The target is a KTSC domain-containing protein from a candidate division KSB1 bacterium. The site of interest spans a helical face, a loop and the edge of a neighbouring strand.

Target sequence: MASAILETKIERQPLKSHKLVSAGYDSDTWTFEVELKNGKVFQYYGVPEYIYKLFEEEDAKARFFDEYIKDAGYSFSQVD

The binder is an antibody Fv, with its heavy chain (HC) and light chain (LC) each numbered sequentially. Every effect described here is computed from predicted structures rather than measured.

The starting design, our first template: VH: QVQLQQPGTELVNPGASLKMSCKTSGYTFTNHWMHWVKQTPGQGLEWIGAINPYDGDTSYSQKFKGKATLTTDTSSSTAYMQLSSLTSEDSAVYYCARIDLLSLDYWGQGTSVTVSS VL: QIVLTQSPSSLAVSVGEKVTLSCKSSQSNPPPLILLLLLAWYQQKSGRSPKLLLHWGSVRASGVPDRFTGSGSGTDFTLTISSVKAEDLAVYYCQQLHKMRITFGGGTKLEIK

Structure prediction before any mutation:
Amino acid sequence: MASAILETKIERQPLKSHKLVSAGYDSDTWTFEVELKNGKVFQYYGVPEYIYKLFEEEDAKARFFDEYIKDAGYSFSQVD
Amino acid sequence: QVQLQQPGTELVNPGASLKMSCKTSGYTFTNHWMHWVKQTPGQGLEWIGAINPYDGDTSYSQKFKGKATLTTDTSSSTAYMQLSSLTSEDSAVYYCARIDLLSLDYWGQGTSVTVSS
Amino acid sequence: QIVLTQSPSSLAVSVGEKVTLSCKSSQSNPPPLILLLLLAWYQQKSGRSPKLLLHWGSVRASGVPDRFTGSGSGTDFTLTISSVKAEDLAVYYCQQLHKMRITFGGGTKLEIK
Repeated sequence: MASAILETKIERQPLKSHKLVSAGYDSDTWTFEVELKNGKVFQYYGVPEYIYKLFEEEDAKARFFDEYIKDAGYSFSQVD
Repeated sequence: QVQLQQPGTELVNPGASLKMSCKTSGYTFTNHWMHWVKQTPGQGLEWIGAINPYDGDTSYSQKFKGKATLTTDTSSSTAYMQLSSLTSEDSAVYYCARIDLLSLDYWGQGTSVTVSS
Repeated sequence: QIVLTQSPSSLAVSVGEKVTLSCKSSQSNPPPLILLLLLAWYQQKSGRSPKLLLHWGSVRASGVPDRFTGSGSGTDFTLTISSVKAEDLAVYYCQQLHKMRITFGGGTKLEIK
């Protein structure tokens, strides 16, 4: 718990999706963060900002997340 | 100092199964998918499949469905591939490789499998 | 199924020459920039594991000399070695990723005269 005090919180925006509740991006650390319907929160690391911009514009956000972020080959961790 | 350690050689009989290991160190094992690649002498690289150590999810090349089975042991940070019903066509070098940033950034040194006749 | 076609299959060049290796993808559905991001290049010296040279089509992996550069246009990708050294003797593979699936090209063998 002491090591987590220094983490920068990523601001998430609500999403209209059957699978995703909210998502956000930190352009300083290239970190994509997503909250899932099951309550879990994941971070994906090294995601280029271009990918996040396409995600923001995409109507089918869950499909985009699965194809270009979740299953794309970035390292990740569960953060909540 | 990411390392993926594989056994160097395996000599096996036709029809047998072989389970080979890829022991990892220097990173968080459950944060990266692990990929497996076949290389036959005189031929290129051939993708076998991948496994997510976080939840056990897998993806296989169609050619290797029914031939290869990928598993992990998170307590030992080790990925495994089992090859079934071995034939001489399975004689090859088999690599494990970690994915990051859409590419295979660290590779094991490979396990050379020889299926004797 | 994605197919990556590499050309030439082999070539021999002298130290100091510029070399351009081609990789063409049958995948055209993603936008061109995403196709480039999905592309990687590997170097494999005899008896060794492949080594990552470039990821995201053009970004050098740690420790890779800046004589190695990558580019892409549509589904056509290139690896350029601006001034070949003797140590560059290897087989070079391109790789493209889609939904955790990986396709490799057939490789280009670079020999030094």

Q: HC Asp100 hydrogen-bonds to the backbone of target Ser75. Is binding predicted to improve on changing HC aspartate 100 to glycine?

A: No, it comes out far worse, with no reliable bound pose. Glycine cannot make that side-chain bond and may also loosen the CDR-H3 loop.

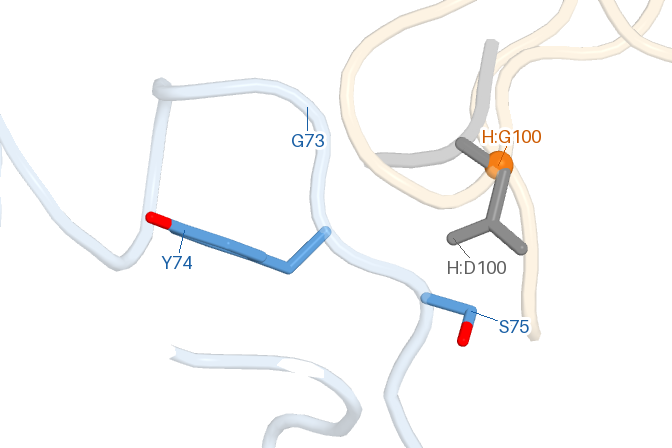
HC aspartate 100 (gray) to glycine (orange), with target Gly73, Tyr74 and Ser75 in blue. Throughout, dashed lines are the polar contacts of just the one model drawn; some don't hold up in repeat predictions, and the text doesn't count them.

Q: HC Asn31 rests against target Phe76 and Ser77, bonding to the Phe76 backbone through both side chain and backbone. How would predicted binding shift with HC asparagine 31 to tyrosine?

A: It would likely weaken sharply. No dependable pose emerges, so we can only guess that a rigid aromatic ring fits poorly here.

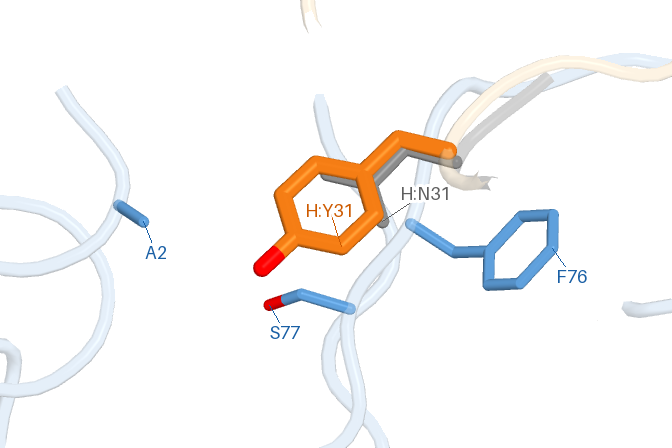
HC asparagine 31 to tyrosine, with target Ala2, Phe76 and Ser77.

Q: True or false: HC aspartate 100 to glutamate, lengthening the side chain that reaches the target's Ser75 backbone, is predicted to favor binding.

A: False; modelled binding weakens. Glutamate still hydrogen-bonds to Ser75, but HC Leu101 and Leu102 lose their backbone bonds to target Gly73. The extra length probably nudges the loop out of register.

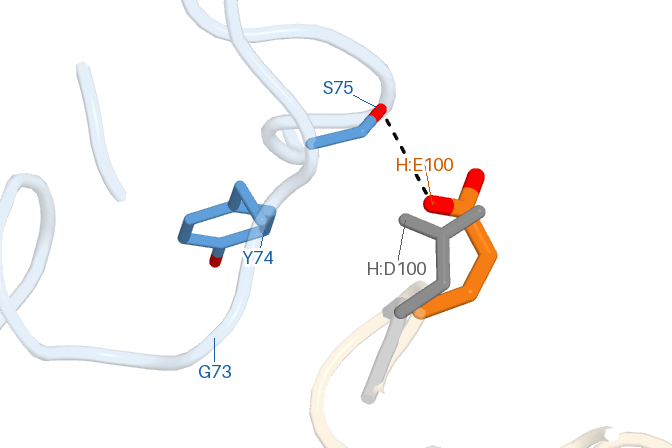
HC aspartate 100 to glutamate, with target Gly73, Tyr74 and Ser75.

Q: HC Trp33 only grazes target Lys70, Asp71 and Phe76. Is binding predicted to be better with HC tryptophan 33 to histidine?

A: Yes, better, and this mutant becomes the template. Histidine settles against Asp71 and Phe76, suggesting that the smaller ring fits more snugly. LC His98 also gains a hydrogen bond to target Glu67, although HC Asp57 nears the like-charged Asp71 and LC Met100 leaves target Ala72.

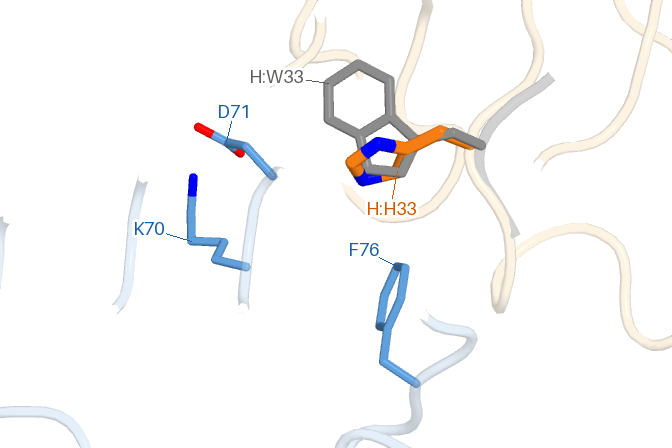
HC tryptophan 33 to histidine, with target Lys70, Asp71 and Phe76.

Q: HC Asn31 holds target Phe76 and Ser77, while LC Pro31 brushes target Tyr50. How would modelled binding respond to HC asparagine 31 to glutamate plus LC proline 31 to histidine?

A: It would probably strengthen, and both changes join the template. Glutamate keeps the packing and backbone pairing but gives up the side-chain bond. Histidine reaches target Leu54, and LC Asn29 hydrogen-bonds to target Tyr68 as LC Pro30 leaves it. The new helix contacts may help, but neither change can take sole credit.

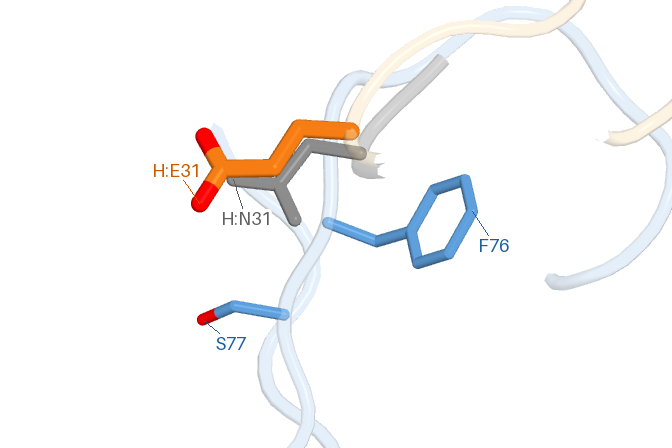
HC asparagine 31 to glutamate, with target Phe76 and Ser77.

Q: HC Glu31 lies along target Phe76 and Ser77, and HC Leu102 covers target Ala72, Gly73 and Tyr74. True or false: HC glutamate 31 to arginine with HC leucine 102 to valine is expected to favor binding.

A: True, and both are carried forward. Arginine keeps glutamate's contacts, while valine retains the Gly73 backbone bond and packs only against Tyr74. LC Leu38 meets target Tyr68, and LC Lys99 forms a salt bridge with target Glu67, which loses its bond to LC His98. HC His33 and Asp57 withdraw from target Asp71. Eased charge repulsion may contribute, though the changes' effects cannot be separated.

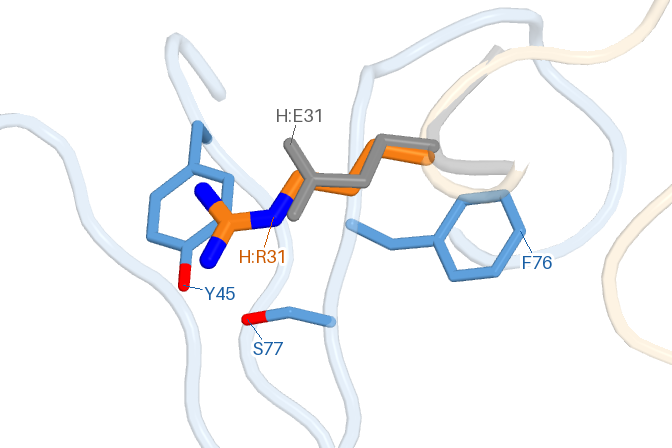
HC glutamate 31 to arginine, with target Tyr45, Phe76 and Ser77.

Q: HC Ile99 sits on target Gly73, and LC Asn29 hydrogen-bonds to target Tyr68. Does predicted binding improve with HC isoleucine 99 to leucine and LC asparagine 29 to valine?

A: No, it is far worse. Leucine still touches Gly73, but valine finds no lasting contact. The lost hydrogen bond, leucine's different branching, or both could be responsible.

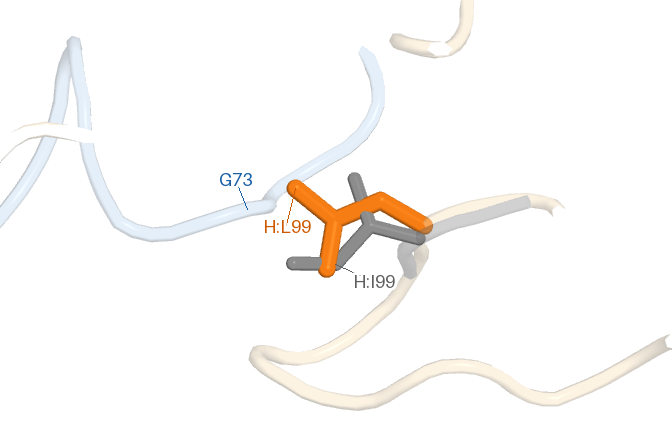
HC isoleucine 99 to leucine, with target Gly73.

Q: HC Asp100 bonds to target Ser75, while HC Leu101 touches target Gly46 and pairs with the Gly73 backbone. What would HC aspartate 100 to histidine plus HC leucine 101 to tyrosine do to predicted binding?

A: It would likely weaken greatly. Tyrosine preserves leucine's contacts, but histidine hardly reaches Gly73 or Ser75. HC Val102 gains contact with target Ala72 but loses its Gly73 bond, and the LC Lys99 salt bridge breaks. Losing the aspartate anchor is a plausible cause, perhaps compounded by added bulk.

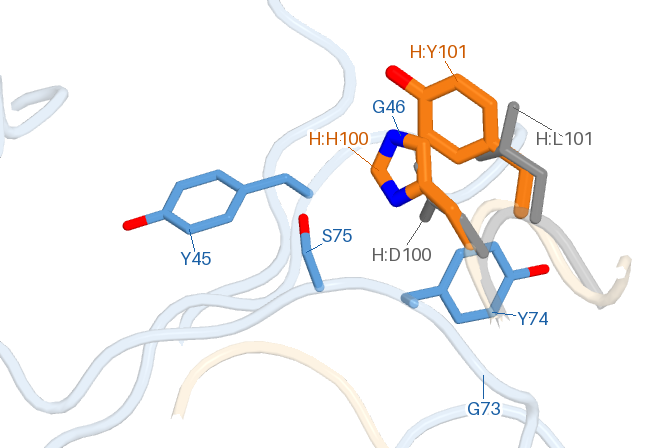
HC aspartate 100 to histidine and leucine 101 to tyrosine, with target Gly46, Gly73 and Ser75.

Q: LC Lys99 makes a salt bridge with target Glu67. True or false: LC lysine 99 to histidine would favor binding in the prediction.

A: False; predicted binding is essentially unaffected, so the template stays. Histidine lies against target Asp66, Glu67 and Asp71 and hydrogen-bonds to Asp71, while LC His98 bonds to Glu67. These contacts may offset the lost bridge.

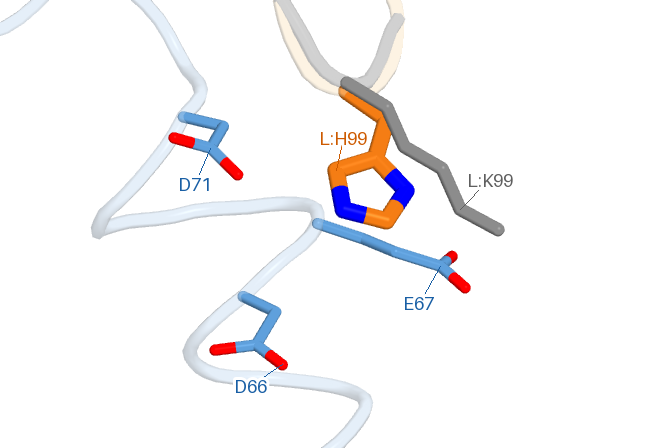
LC lysine 99 to histidine, with target Asp66, Glu67 and Asp71.

Q: LC His31 touches target Leu54, and LC Met100 rests on target Asp71, backbone bonded to backbone. Is better binding expected from LC histidine 31 to tyrosine with LC methionine 100 to tyrosine?

A: No, about the same, and neither is kept. The old contacts survive, and LC Tyr31 adds a hydrogen bond to target Glu58. The LC Lys99 salt bridge disappears, possibly cancelling any gain.

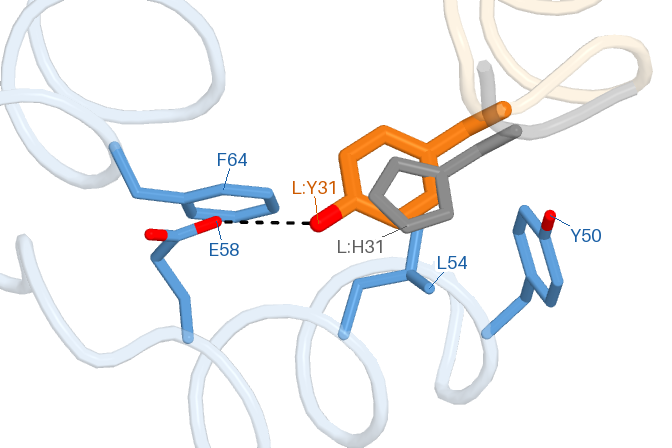
LC histidine 31 to tyrosine, with target Tyr50, Leu54, Glu58 and Phe64.

Q: HC Arg31 leans on target Phe76 and Ser77, and LC Leu97 on target Ala72. How would computed binding shift with HC arginine 31 to glycine and LC leucine 97 to glycine?

A: It would probably hold steady, leaving the template unchanged. That packing vanishes, as does the LC Lys99 salt bridge, but HC Gly31 retains the Phe76 backbone bond. Compensation may come from LC Leu37 meeting target Pro48 and LC His98 meeting target Glu67 and Tyr68.

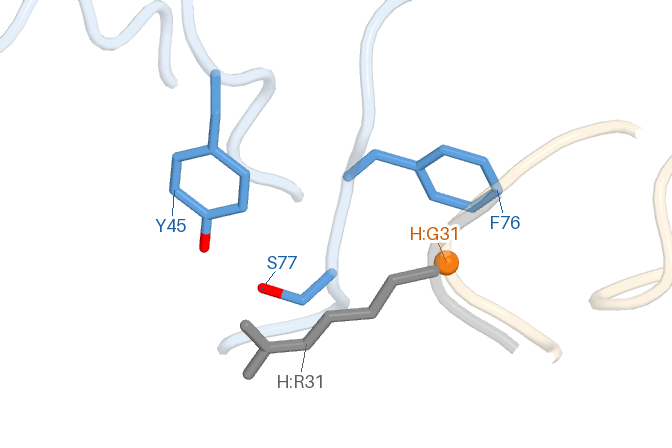
HC arginine 31 to glycine, with target Tyr45, Phe76 and Ser77.

Q: HC Asn52 skims target Phe76, while LC Leu37 presses on target Tyr50 and Ile51. True or false: HC asparagine 52 to valine plus LC leucine 37 to valine is predicted to favor binding.

A: False; modelled binding hardly moves, and the template stands. HC Val52 remains peripheral. LC Val37 keeps only Ile51, but LC Leu33 gains a backbone hydrogen bond to Tyr50, perhaps an even trade.

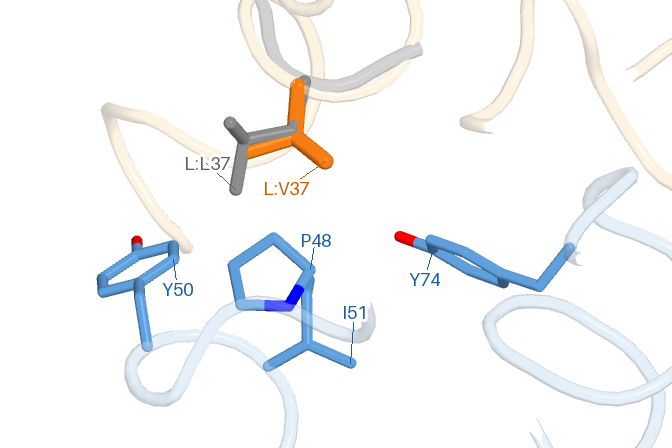
LC leucine 37 to valine, with target Pro48, Tyr50, Ile51 and Tyr74.

Q: HC Tyr54 nestles against target Phe42, Phe76 and Gln78, hydrogen-bonding to the last. HC Val102 touches target Tyr74 and pairs with the Gly73 backbone. Does modelled binding improve with HC tyrosine 54 to arginine and HC valine 102 to proline?

A: No, it is far worse, and the complex cannot be placed with confidence. Arginine removes an aromatic ring, and proline lacks a backbone hydrogen-bond donor, so either could be to blame.

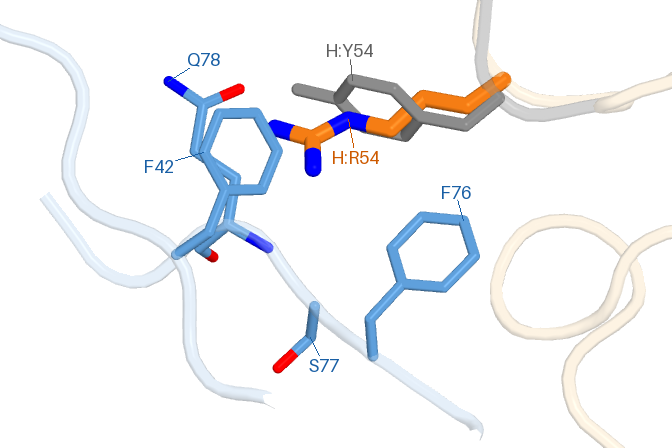
HC tyrosine 54 to arginine, overlaid on the template's pose, with target Phe42, Phe76, Ser77 and Gln78.

Q: HC Leu101 contacts target Gly46 and the Gly73 backbone. Where would HC leucine 101 to tryptophan take predicted binding?

A: It would likely weaken. Tryptophan makes the same contacts, so they do not explain the drop. Its large ring may simply be awkward to accommodate.

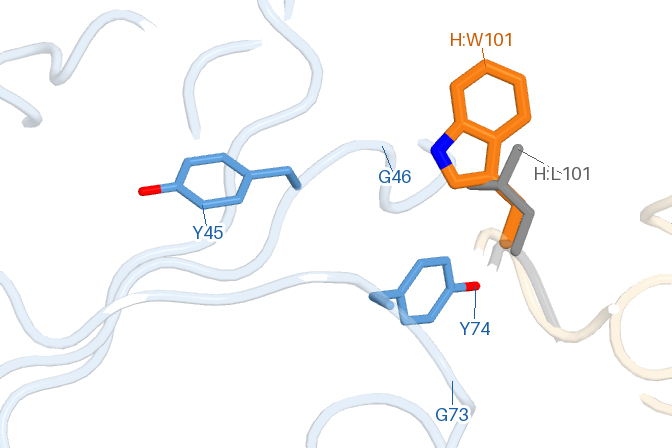
HC leucine 101 to tryptophan, with target Tyr45, Gly46, Gly73 and Tyr74.

Q: HC Arg31 pairs with the target's Phe76 backbone and lies against Phe76 and Ser77. True or false: HC arginine 31 to methionine is expected to favor binding.

A: False; predicted binding is about the same, so arginine stays. Methionine trades Ser77 for target Tyr45 and keeps its Phe76 contacts. The backbone bond seems to matter more here than charge.

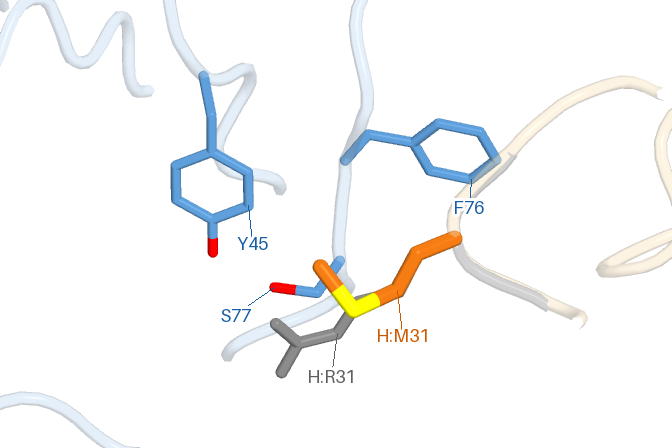
HC arginine 31 to methionine, with target Tyr45, Phe76 and Ser77.

The best design is the sixth mutant, carrying HC Arg31, HC His33, HC Val102 and LC His31. It is predicted to bind far better than the starting design, with a confidently modelled interface.

Final sequence: VH: QVQLQQPGTELVNPGASLKMSCKTSGYTFTRHHMHWVKQTPGQGLEWIGAINPYDGDTSYSQKFKGKATLTTDTSSSTAYMQLSSLTSEDSAVYYCARIDLVSLDYWGQGTSVTVSS VL: QIVLTQSPSSLAVSVGEKVTLSCKSSQSNPHPLILLLLLAWYQQKSGRSPKLLLHWGSVRASGVPDRFTGSGSGTDFTLTISSVKAEDLAVYYCQQLHKMRITFGGGTKLEIK

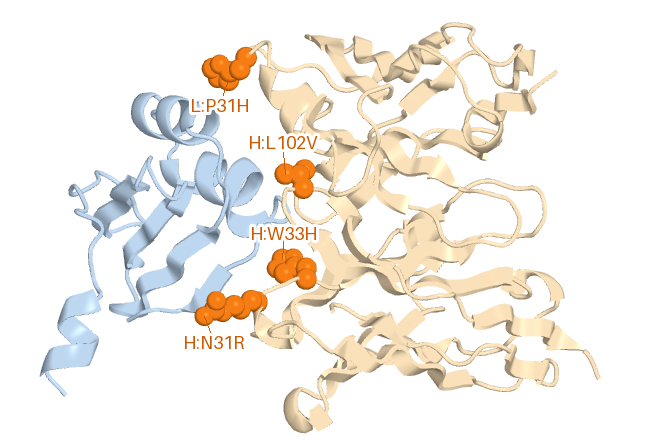
The final complex, with the target pale blue, the binder pale orange and side chains that differ from the start as orange spheres.

So what does this target want? The predictions favor a binder that follows its exposed backbone: HC 31 pairing with target Phe76, HC 101 and 102 with target Gly73, and LC 100 with target Asp71. They favor aspartate at HC 100 for reaching target Ser75, modest aliphatic side chains at HC 101 and 102, and histidine over tryptophan at HC 33.

Around that core, the best model places aromatic HC Tyr54 against target Phe42 and Phe76, and LC Trp56 against target Trp30 and Pro48. Hydrophobic LC Leu33, Ile34, Leu37 and Leu38 cover the helical face, with polar LC Asn29 bonding to target Tyr68. HC 31 and 52 and LC 31, 37, 97, 99 and 100 appear to allow some variety.

The predictions argue against replacing HC Asp100, or using tyrosine at HC 31 or tryptophan at HC 101. They also disfavor HC Leu99 with LC Val29, and HC Arg54 with HC Pro102, although those changes are judged only as pairs.